A glutamate on a target loop is the most distinctive residue of this site: in the starting model, VH hydrogen-bonds to it and packs against it, while VL supplies a salt bridge. The target is a ribosome-associated heat shock protein from Synergistales, implicated in recycling the 50S subunit, and the binder is an antibody Fv.

Target sequence: MRLDKYLKLSCLVKRRSVAAEMIDAGAVRLNGRPVKPASDVSDGDIVSVAFPFRLVEARVISSDERALRRGEPAAEIVAERRLDPEKNPWDDQAESLQGGHK

Starting Fv: VH: QVQLVESGGGVVRPGRSLRLSCAASGFTFSSYGLNWVRQAPGKGLEWVAYILYNGKYQYYRDSVKGRFTISRDDSKNTLYLQMNSLRTEDTAVYYCARRIATTTYVTGTWKYGMVWGLGTTVTVSS VL: DIVMTQSPLSLSVTPGEPASISCRSSQSDDDLGGDSPLDWYLQKPGHSPQLLIYLASDRASGVPDRFSGSGSGTEYTLKISRVEAEDVGVYYCMQLQLFTRTFGQGTKLEIK

Computed backbone of the complex, before any changes:
Amino acid sequence: MRLDKYLKLSCLVKRRSVAAEMIDAGAVRLNGRPVKPASDVSDGDIVSVAFPFRLVEARVISSDERALRRGEPAAEIVAERRLDPEKNPWDDQAESLQGGHK
Amino acid sequence: QVQLVESGGGVVRPGRSLRLSCAASGFTFSSYGLNWVRQAPGKGLEWVAYILYNGKYQYYRDSVKGRFTISRDDSKNTLYLQMNSLRTEDTAVYYCARRIATTTYVTGTWKYGMVWGLGTTVTVSS
Amino acid sequence: DIVMTQSPLSLSVTPGEPASISCRSSQSDDDLGGDSPLDWYLQKPGHSPQLLIYLASDRASGVPDRFSGSGSGTEYTLKISRVEAEDVGVYYCMQLQLFTRTFGQGTKLEIK
Repeated sequence: MRLDKYLKLSCLVKRRSVAAEMIDAGAVRLNGRPVKPASDVSDGDIVSVAFPFRLVEARVISSDERALRRGEPAAEIVAERRLDPEKNPWDDQAESLQGGHK
Repeated sequence: QVQLVESGGGVVRPGRSLRLSCAASGFTFSSYGLNWVRQAPGKGLEWVAYILYNGKYQYYRDSVKGRFTISRDDSKNTLYLQMNSLRTEDTAVYYCARRIATTTYVTGTWKYGMVWGLGTTVTVSS
Repeated sequence: DIVMTQSPLSLSVTPGEPASISCRSSQSDDDLGGDSPLDWYLQKPGHSPQLLIYLASDRASGVPDRFSGSGSGTEYTLKISRVEAEDVGVYYCMQLQLFTRTFGQGTKLEIK
């Protein structure tokens, strides 16, 4: 299934056009790698979505369109973390003005 | 620590161009997106433009699209705003700005703040 | 462009009394991953704006707890439980969307 369609059908992103825009802006990764809207999604893949304040990571349960339209589970959320909306979401080295980290 | 210093403002006639600069220090410039915000005399704040951390995507308010260009030079830690075809309604103080995020050892949670420059004044008058 | 509408545009308050400012967006927060990225700023006379509230309800560093924010979707509120003299200035809401930002017109707060 196309990644942009999967994001919409799984409800990870509400609108398919927004999913495509986020993928184009580099806000989405598949198995840790950069992707295109037409990238194929398979069961067991990890999809990472960077919203302004939140990174969501989900395991693909089903990428079968008929199953998803019947209401079968699409994704399992496996991680969420807070983001700085203006920072590179994939940068593992956090800057801190005080002596903390995540 | 984090500092943003704007420059390049001036007085110009309508239809002319100016280029604003924002010199940044105290953070890893290439890791952050940056904004231009303006405030006309006696008026409210107005977002103008945003450039993504990688410099590949730029976003503008509708009233400046096609006239203004936001850009960045990561080798100089500098943000730019090229303003063409200036109009009297572009008269404002222009700020560059970014969000700051910090965590504390005690809580381990994020707290957010903002850094603004002092601004640079653009006056467009005939 | 998104439109952010503040109400009231001007507010005159007796010290020690509460104040409330509302903000309405023409675009909901539906596309933002379950968060409501709505900021409140205070611009004191002669100063740059300072962030008071982010994510609709979270206080920025150093902001007193008499400031509180609430709301989601298209409607948001800033409350000051007891106004003090240093609270004078212009309050702005700002909605952060995926790639754009939009300020409200501002609300001028004055002391009676």

All structures and outcomes here are computational predictions, with nothing measured. Numbering runs sequentially along each chain. Each mutant is built on and compared with the baseline, meaning the best design so far.

The thing to know about VH T103V/VL D35E is that it leaves the predicted interaction about the same, so neither edit is kept. VH residue 103 only grazes target Ser96 either way. VL Asp35 forms salt bridges with target Arg54 and Arg82, whereas the longer glutamate bridges to Arg82 and merely rests against Arg54.

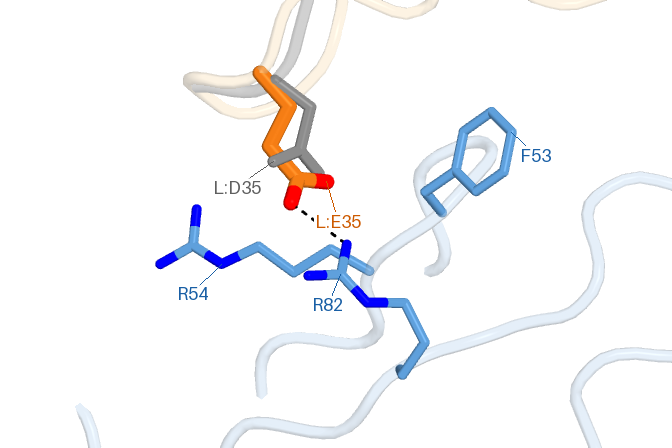
VL D35E near target Phe53, Arg54 and Arg82, with the old side chain gray, the new one orange and target residues blue. The close-ups each come from a single predicted structure, whose polar contacts are dashed; the text goes by what most predictions agree on, which may be fewer bonds.

The VH G33Y/Y53H mutant is expected to bind more weakly than the baseline. VH Tyr33 keeps glycine's backbone hydrogen bond with target Glu86 and adds bulk against Pro85 and Glu86. VH His53 hydrogen-bonds to target Asn88 but loses tyrosine's contact with Pro89. The pose shifts, possibly from crowding, though either edit could be responsible.

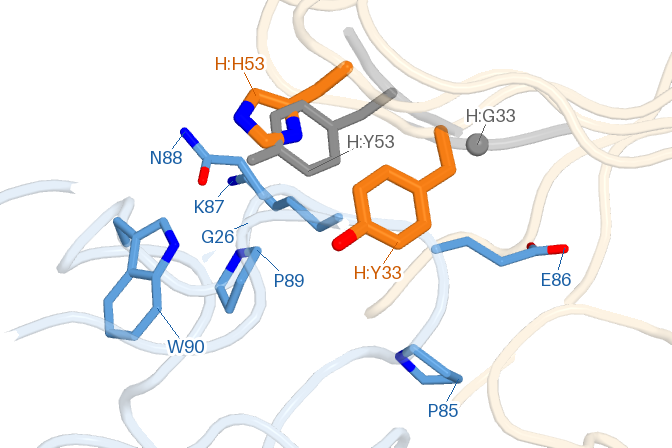
VH G33Y/Y53H beside the target stretch from Pro85 to Trp90.

If the binder acquires VH S31D/VL G33L, the complex is predicted to be less stable. VH Ser31 hydrogen-bonds to target Asp91, and aspartate puts a like charge there instead, a plausible penalty. VL Leu33 gains packing against target Phe51, Arg54 and Val56, but nearby VL Asp31 loses its salt bridge to target Arg15.

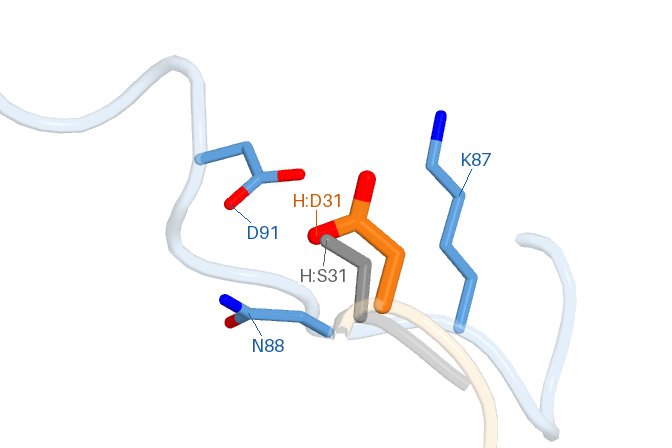
VH S31D with target Lys87, Asn88 and Asp91.

VH Y32K/Y53K greatly weakens the modelled interaction. In the baseline, VH Tyr32 lies against target Lys87 and Glu95, and VH Tyr53 against target Asn88 and Pro89. Flexible, charged lysines probably replace those rings poorly, but the mutant cannot be placed reliably, so its contacts are unknown.

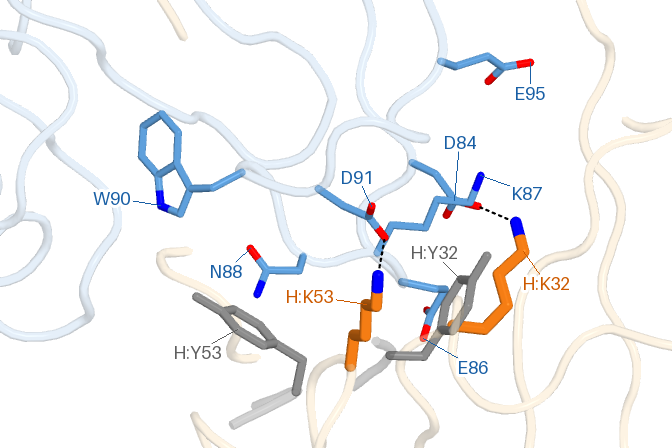
VH Y32K/Y53K with target Lys87, Asn88, Asp91 and Glu95.

The VH Y105T mutant is predicted to bind more strongly, and it becomes the baseline. The tyrosine only brushes target Gly99, and threonine makes no lasting contact, so the contacts do not explain the gain.

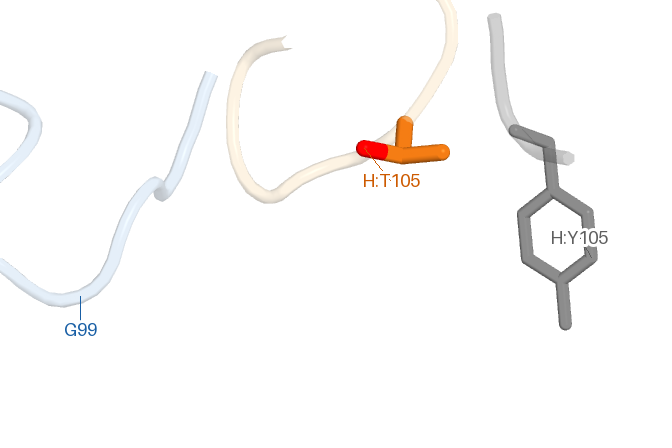
VH Y105T with target Gly99.

With VH Y32E/Y57I, the computed complex is less stable. VH Glu32 still leans on target Lys87. VH Ile57 keeps tyrosine's contact with target Ala25 but loses Asp24, having no hydroxyl to bond to its backbone. VH Tyr50 and Arg99 also give up contacts with target Glu86, and the cost cannot be assigned to one edit.

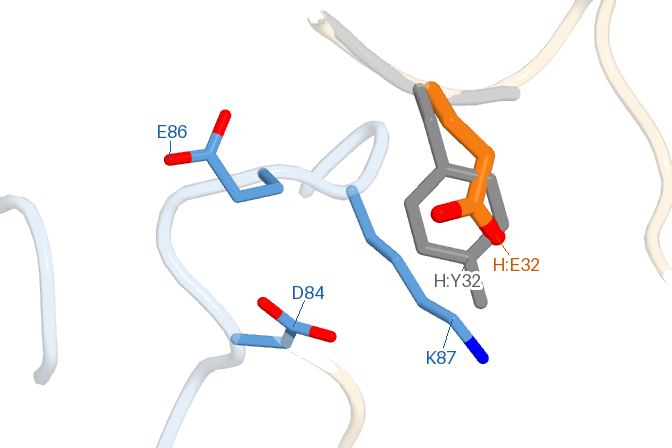
VH Y32E near target Asp84, Glu86 and Lys87.

The main point about VH W110Y/VL Y54F is that it strengthens the predicted interaction, so both edits carry forward. VH Trp110 rests on target Arg82, while tyrosine extends along Arg82, Leu83 and Asp84 and hydrogen-bonds to that backbone. VL residue 54, in the framework, has no persistent target contact before or after, although an indirect contribution remains possible.

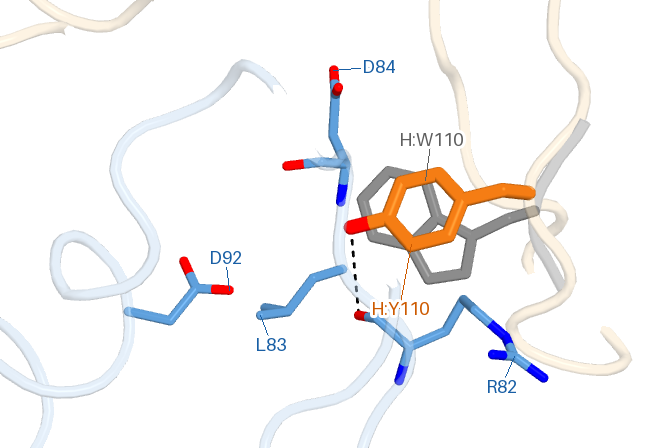
VH W110Y alongside target Arg82, Leu83 and Asp84.

Expect weaker binding than the baseline from the VH Y53V mutant. Valine still touches target Asn88 but no longer reaches Pro89, and VL Arg101 loses its salt bridge with target Glu86. Aromatic rings pack well against proline, and this single edit suggests that the ring matters here.

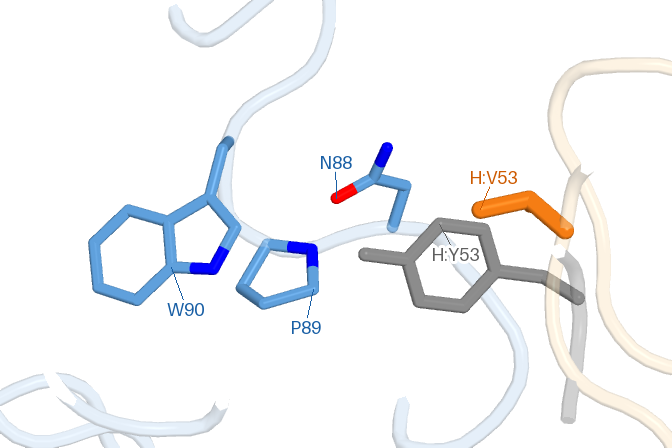
VH Y53V with target Asn88, Pro89 and Trp90.

Given VL D35E/L98Q, the complex is predicted to be far less stable. VL Glu35 drops the salt bridges to target Arg54 and Arg82, and VL Asp31 lets go of target Arg15 and Val18. VL Gln98 retains leucine's contacts with target Met22 and Pro52 and adds a hydrogen bond to the Ala50 backbone. Since D35E is tolerated earlier, I suspect the polar amide in this hydrophobic spot, or the combination.

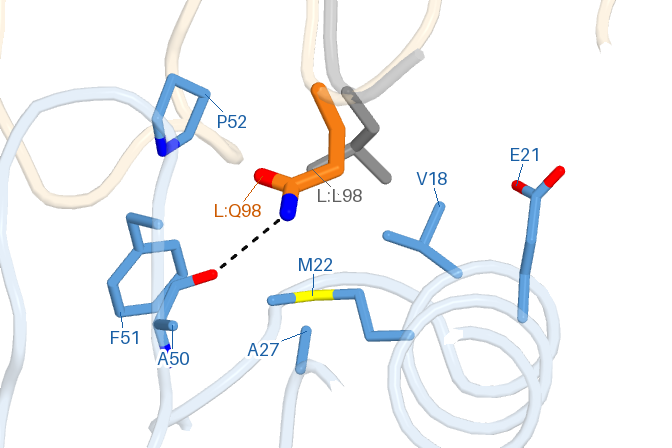
VL L98Q among target Met22, Ala50 and Pro52.

VH Y110V leaves the computed interaction essentially unchanged, and tyrosine stays. Valine gives up the contacts with target Arg82, Leu83 and Asp84 at no evident cost. That is a reason to doubt that those contacts alone explain the earlier gain.

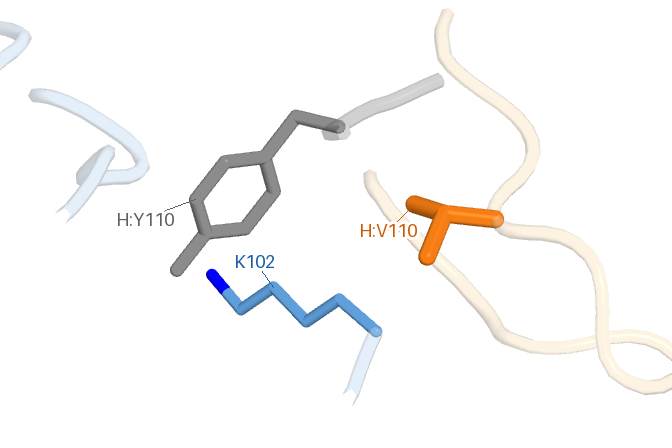
VH Y110V with target Lys102, the old binder laid onto the new pose.

The VH Y57K/VL F99Y mutant shows stronger predicted binding and becomes the baseline. The edited residues keep their partners: target Ala25 for VH Lys57, and target Glu21 and Ala25 for VL Tyr99. The gain may come from neighbours settling in, as VH Leu52 now touches target Ala25, VH Asn54 bonds to its backbone, and VH Tyr112 reaches target Asp84. Neither edit can be credited alone.

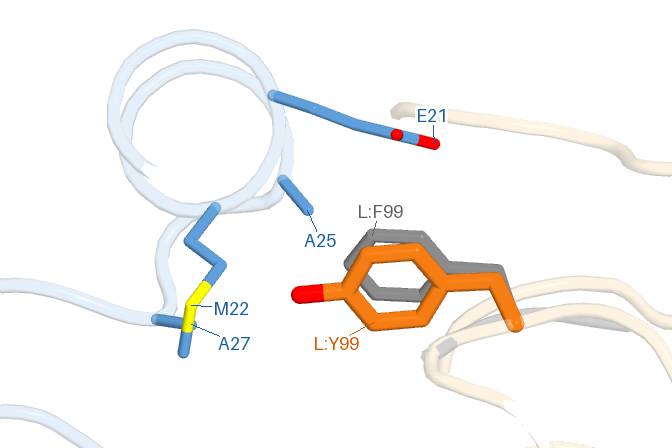
VL F99Y near target Glu21, Met22 and Ala25.

Assuming the binder takes on VH R98Y/VL Y99S, the modelled complex is much less stable. VH residue 98 hardly reaches target Glu86 in either form. The small VL Ser99 abandons the ring's contacts with target Glu21 and Ala25, probably leaving that helix poorly covered. Elsewhere, salt bridges rearrange and VH Tyr112 comes off target Phe53.

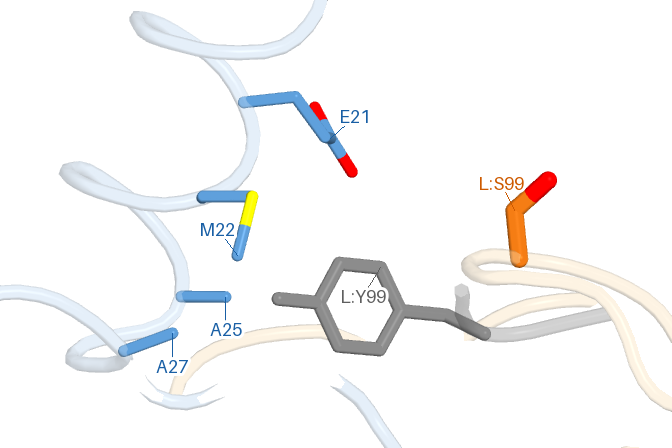
VL Y99S with target Glu21, Met22 and Ala25.

What to know about VL G33Y/P37V is that it hardly changes the predicted interaction, so the baseline stands. VL Tyr33 trades glycine's backbone hydrogen bond to target Arg54 for packing against Phe51, Arg54 and Val56, plus a hydrogen bond to Glu80. VL Val37 meets target Phe53 as proline does. Losses elsewhere, including VL Leu96 against target Pro85, may offset the additions.

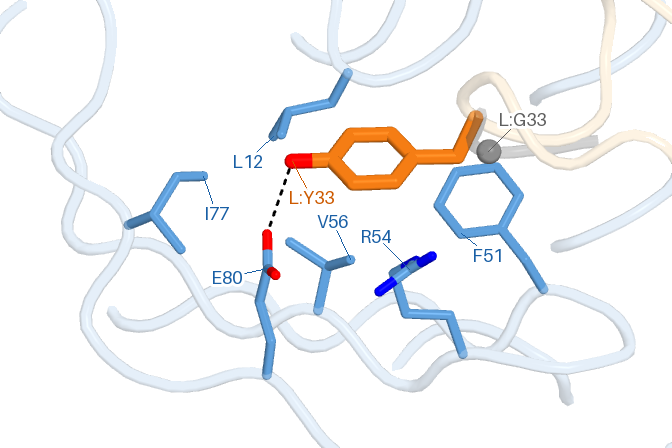
VL G33Y among target Phe51, Arg54, Val56 and Glu80.

The VH Y53W/VL D35E mutant is expected to bind on par with the baseline and is not kept. Like tyrosine, VH Trp53 covers target Asn88 and Pro89, consistent with a preference for a large ring. VL Glu35 loses aspartate's salt bridges, but VL Asp58 picks up target Arg82, which may compensate.

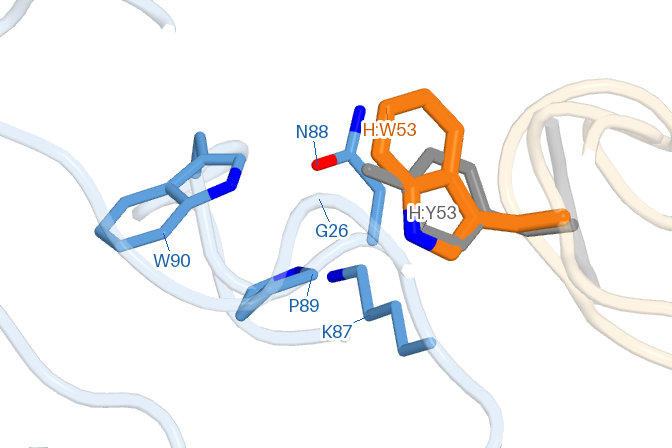
VH Y53W beside target Asn88, Pro89 and Trp90.

Once the binder carries VH Y32W/Y50K, the predicted complex is less stable. VH Trp32 spreads from target Lys87 onto Asp84 and Glu86, and VH Lys50 replaces ring packing with a salt bridge to target Glu86. However, the backbone of VH Arg99 loses its hydrogen bond to that glutamate, so the new contacts may disturb an already well-fitted arrangement.

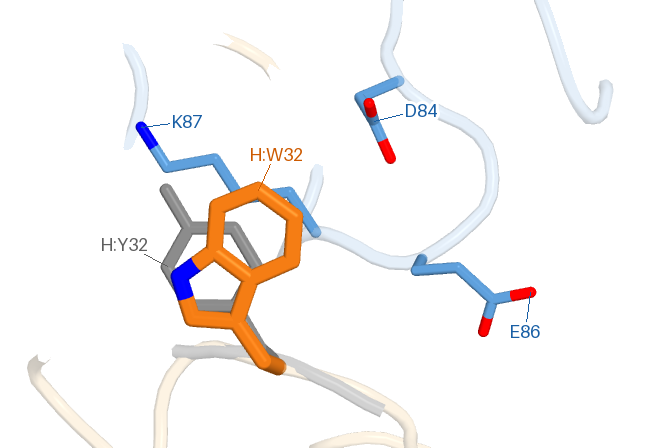
VH Y32W with target Asp84, Glu86 and Lys87.

VH N35K/VL Y99V sharply weakens the computed interaction. VH Lys35 swaps asparagine's hydrogen bond to target Glu86 for a salt bridge, while VH Tyr50 loses its contact there. VL Val99 only skims target Glu21 and Ala25, where the ring sits snugly. Either change could account for the drop.

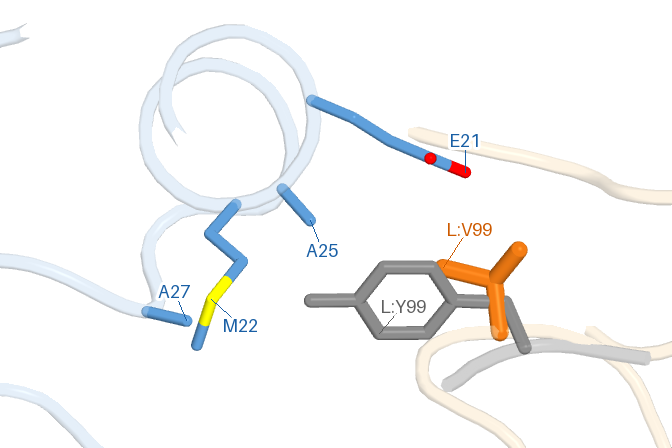
VL Y99V near target Glu21, Met22 and Ala25.

The best design overall carries VH Y57K/Y105T/W110Y and VL Y54F/F99Y. It is predicted to bind far better than the start, with a confidently modelled interface.

Final Fv: VH: QVQLVESGGGVVRPGRSLRLSCAASGFTFSSYGLNWVRQAPGKGLEWVAYILYNGKKQYYRDSVKGRFTISRDDSKNTLYLQMNSLRTEDTAVYYCARRIATTTTVTGTYKYGMVWGLGTTVTVSS VL: DIVMTQSPLSLSVTPGEPASISCRSSQSDDDLGGDSPLDWYLQKPGHSPQLLIFLASDRASGVPDRFSGSGSGTEYTLKISRVEAEDVGVYYCMQLQLYTRTFGQGTKLEIK

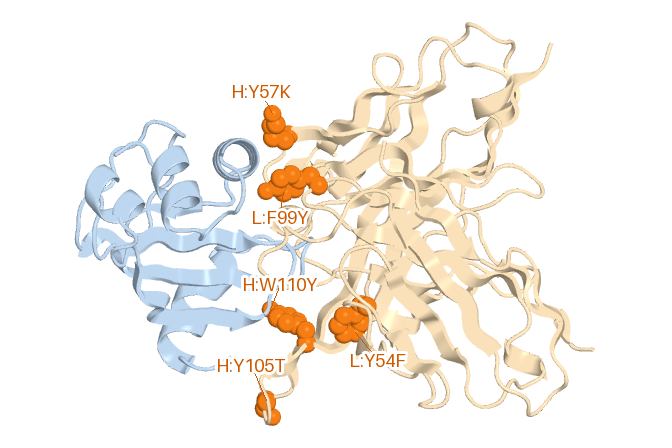
The whole final complex, with the target pale blue, the binder pale orange and side chains that differ from the start as orange spheres.

For this target, the predictions favor preserving the cradle around target Glu86: VH Gly33, Asn35, Tyr50 and Arg99, plus VL Arg101. They favor a large aromatic at VH 53, over target Asn88 and Pro89, and apparently another at VL 99, against target Glu21 and Ala25. The best model also keeps hydrophobic VL Leu98 on target Met22 and Pro52, VH Tyr32 on target Lys87, and acidic VL Asp30, Asp31 and Asp35 facing target Lys14, Arg15, Arg54 and Arg82. Threonine is preferred to tyrosine at VH 105 for unclear reasons, while VH 110 tolerates a smaller residue.

The predictions disfavor shrinking VH 53. With less certainty, because those edits come in pairs, they also disfavor a small residue at VL 99, an acid beside target Asp91, a polar residue at VL 98, and extra bulk or lysines around target Glu86, even when a new salt bridge forms.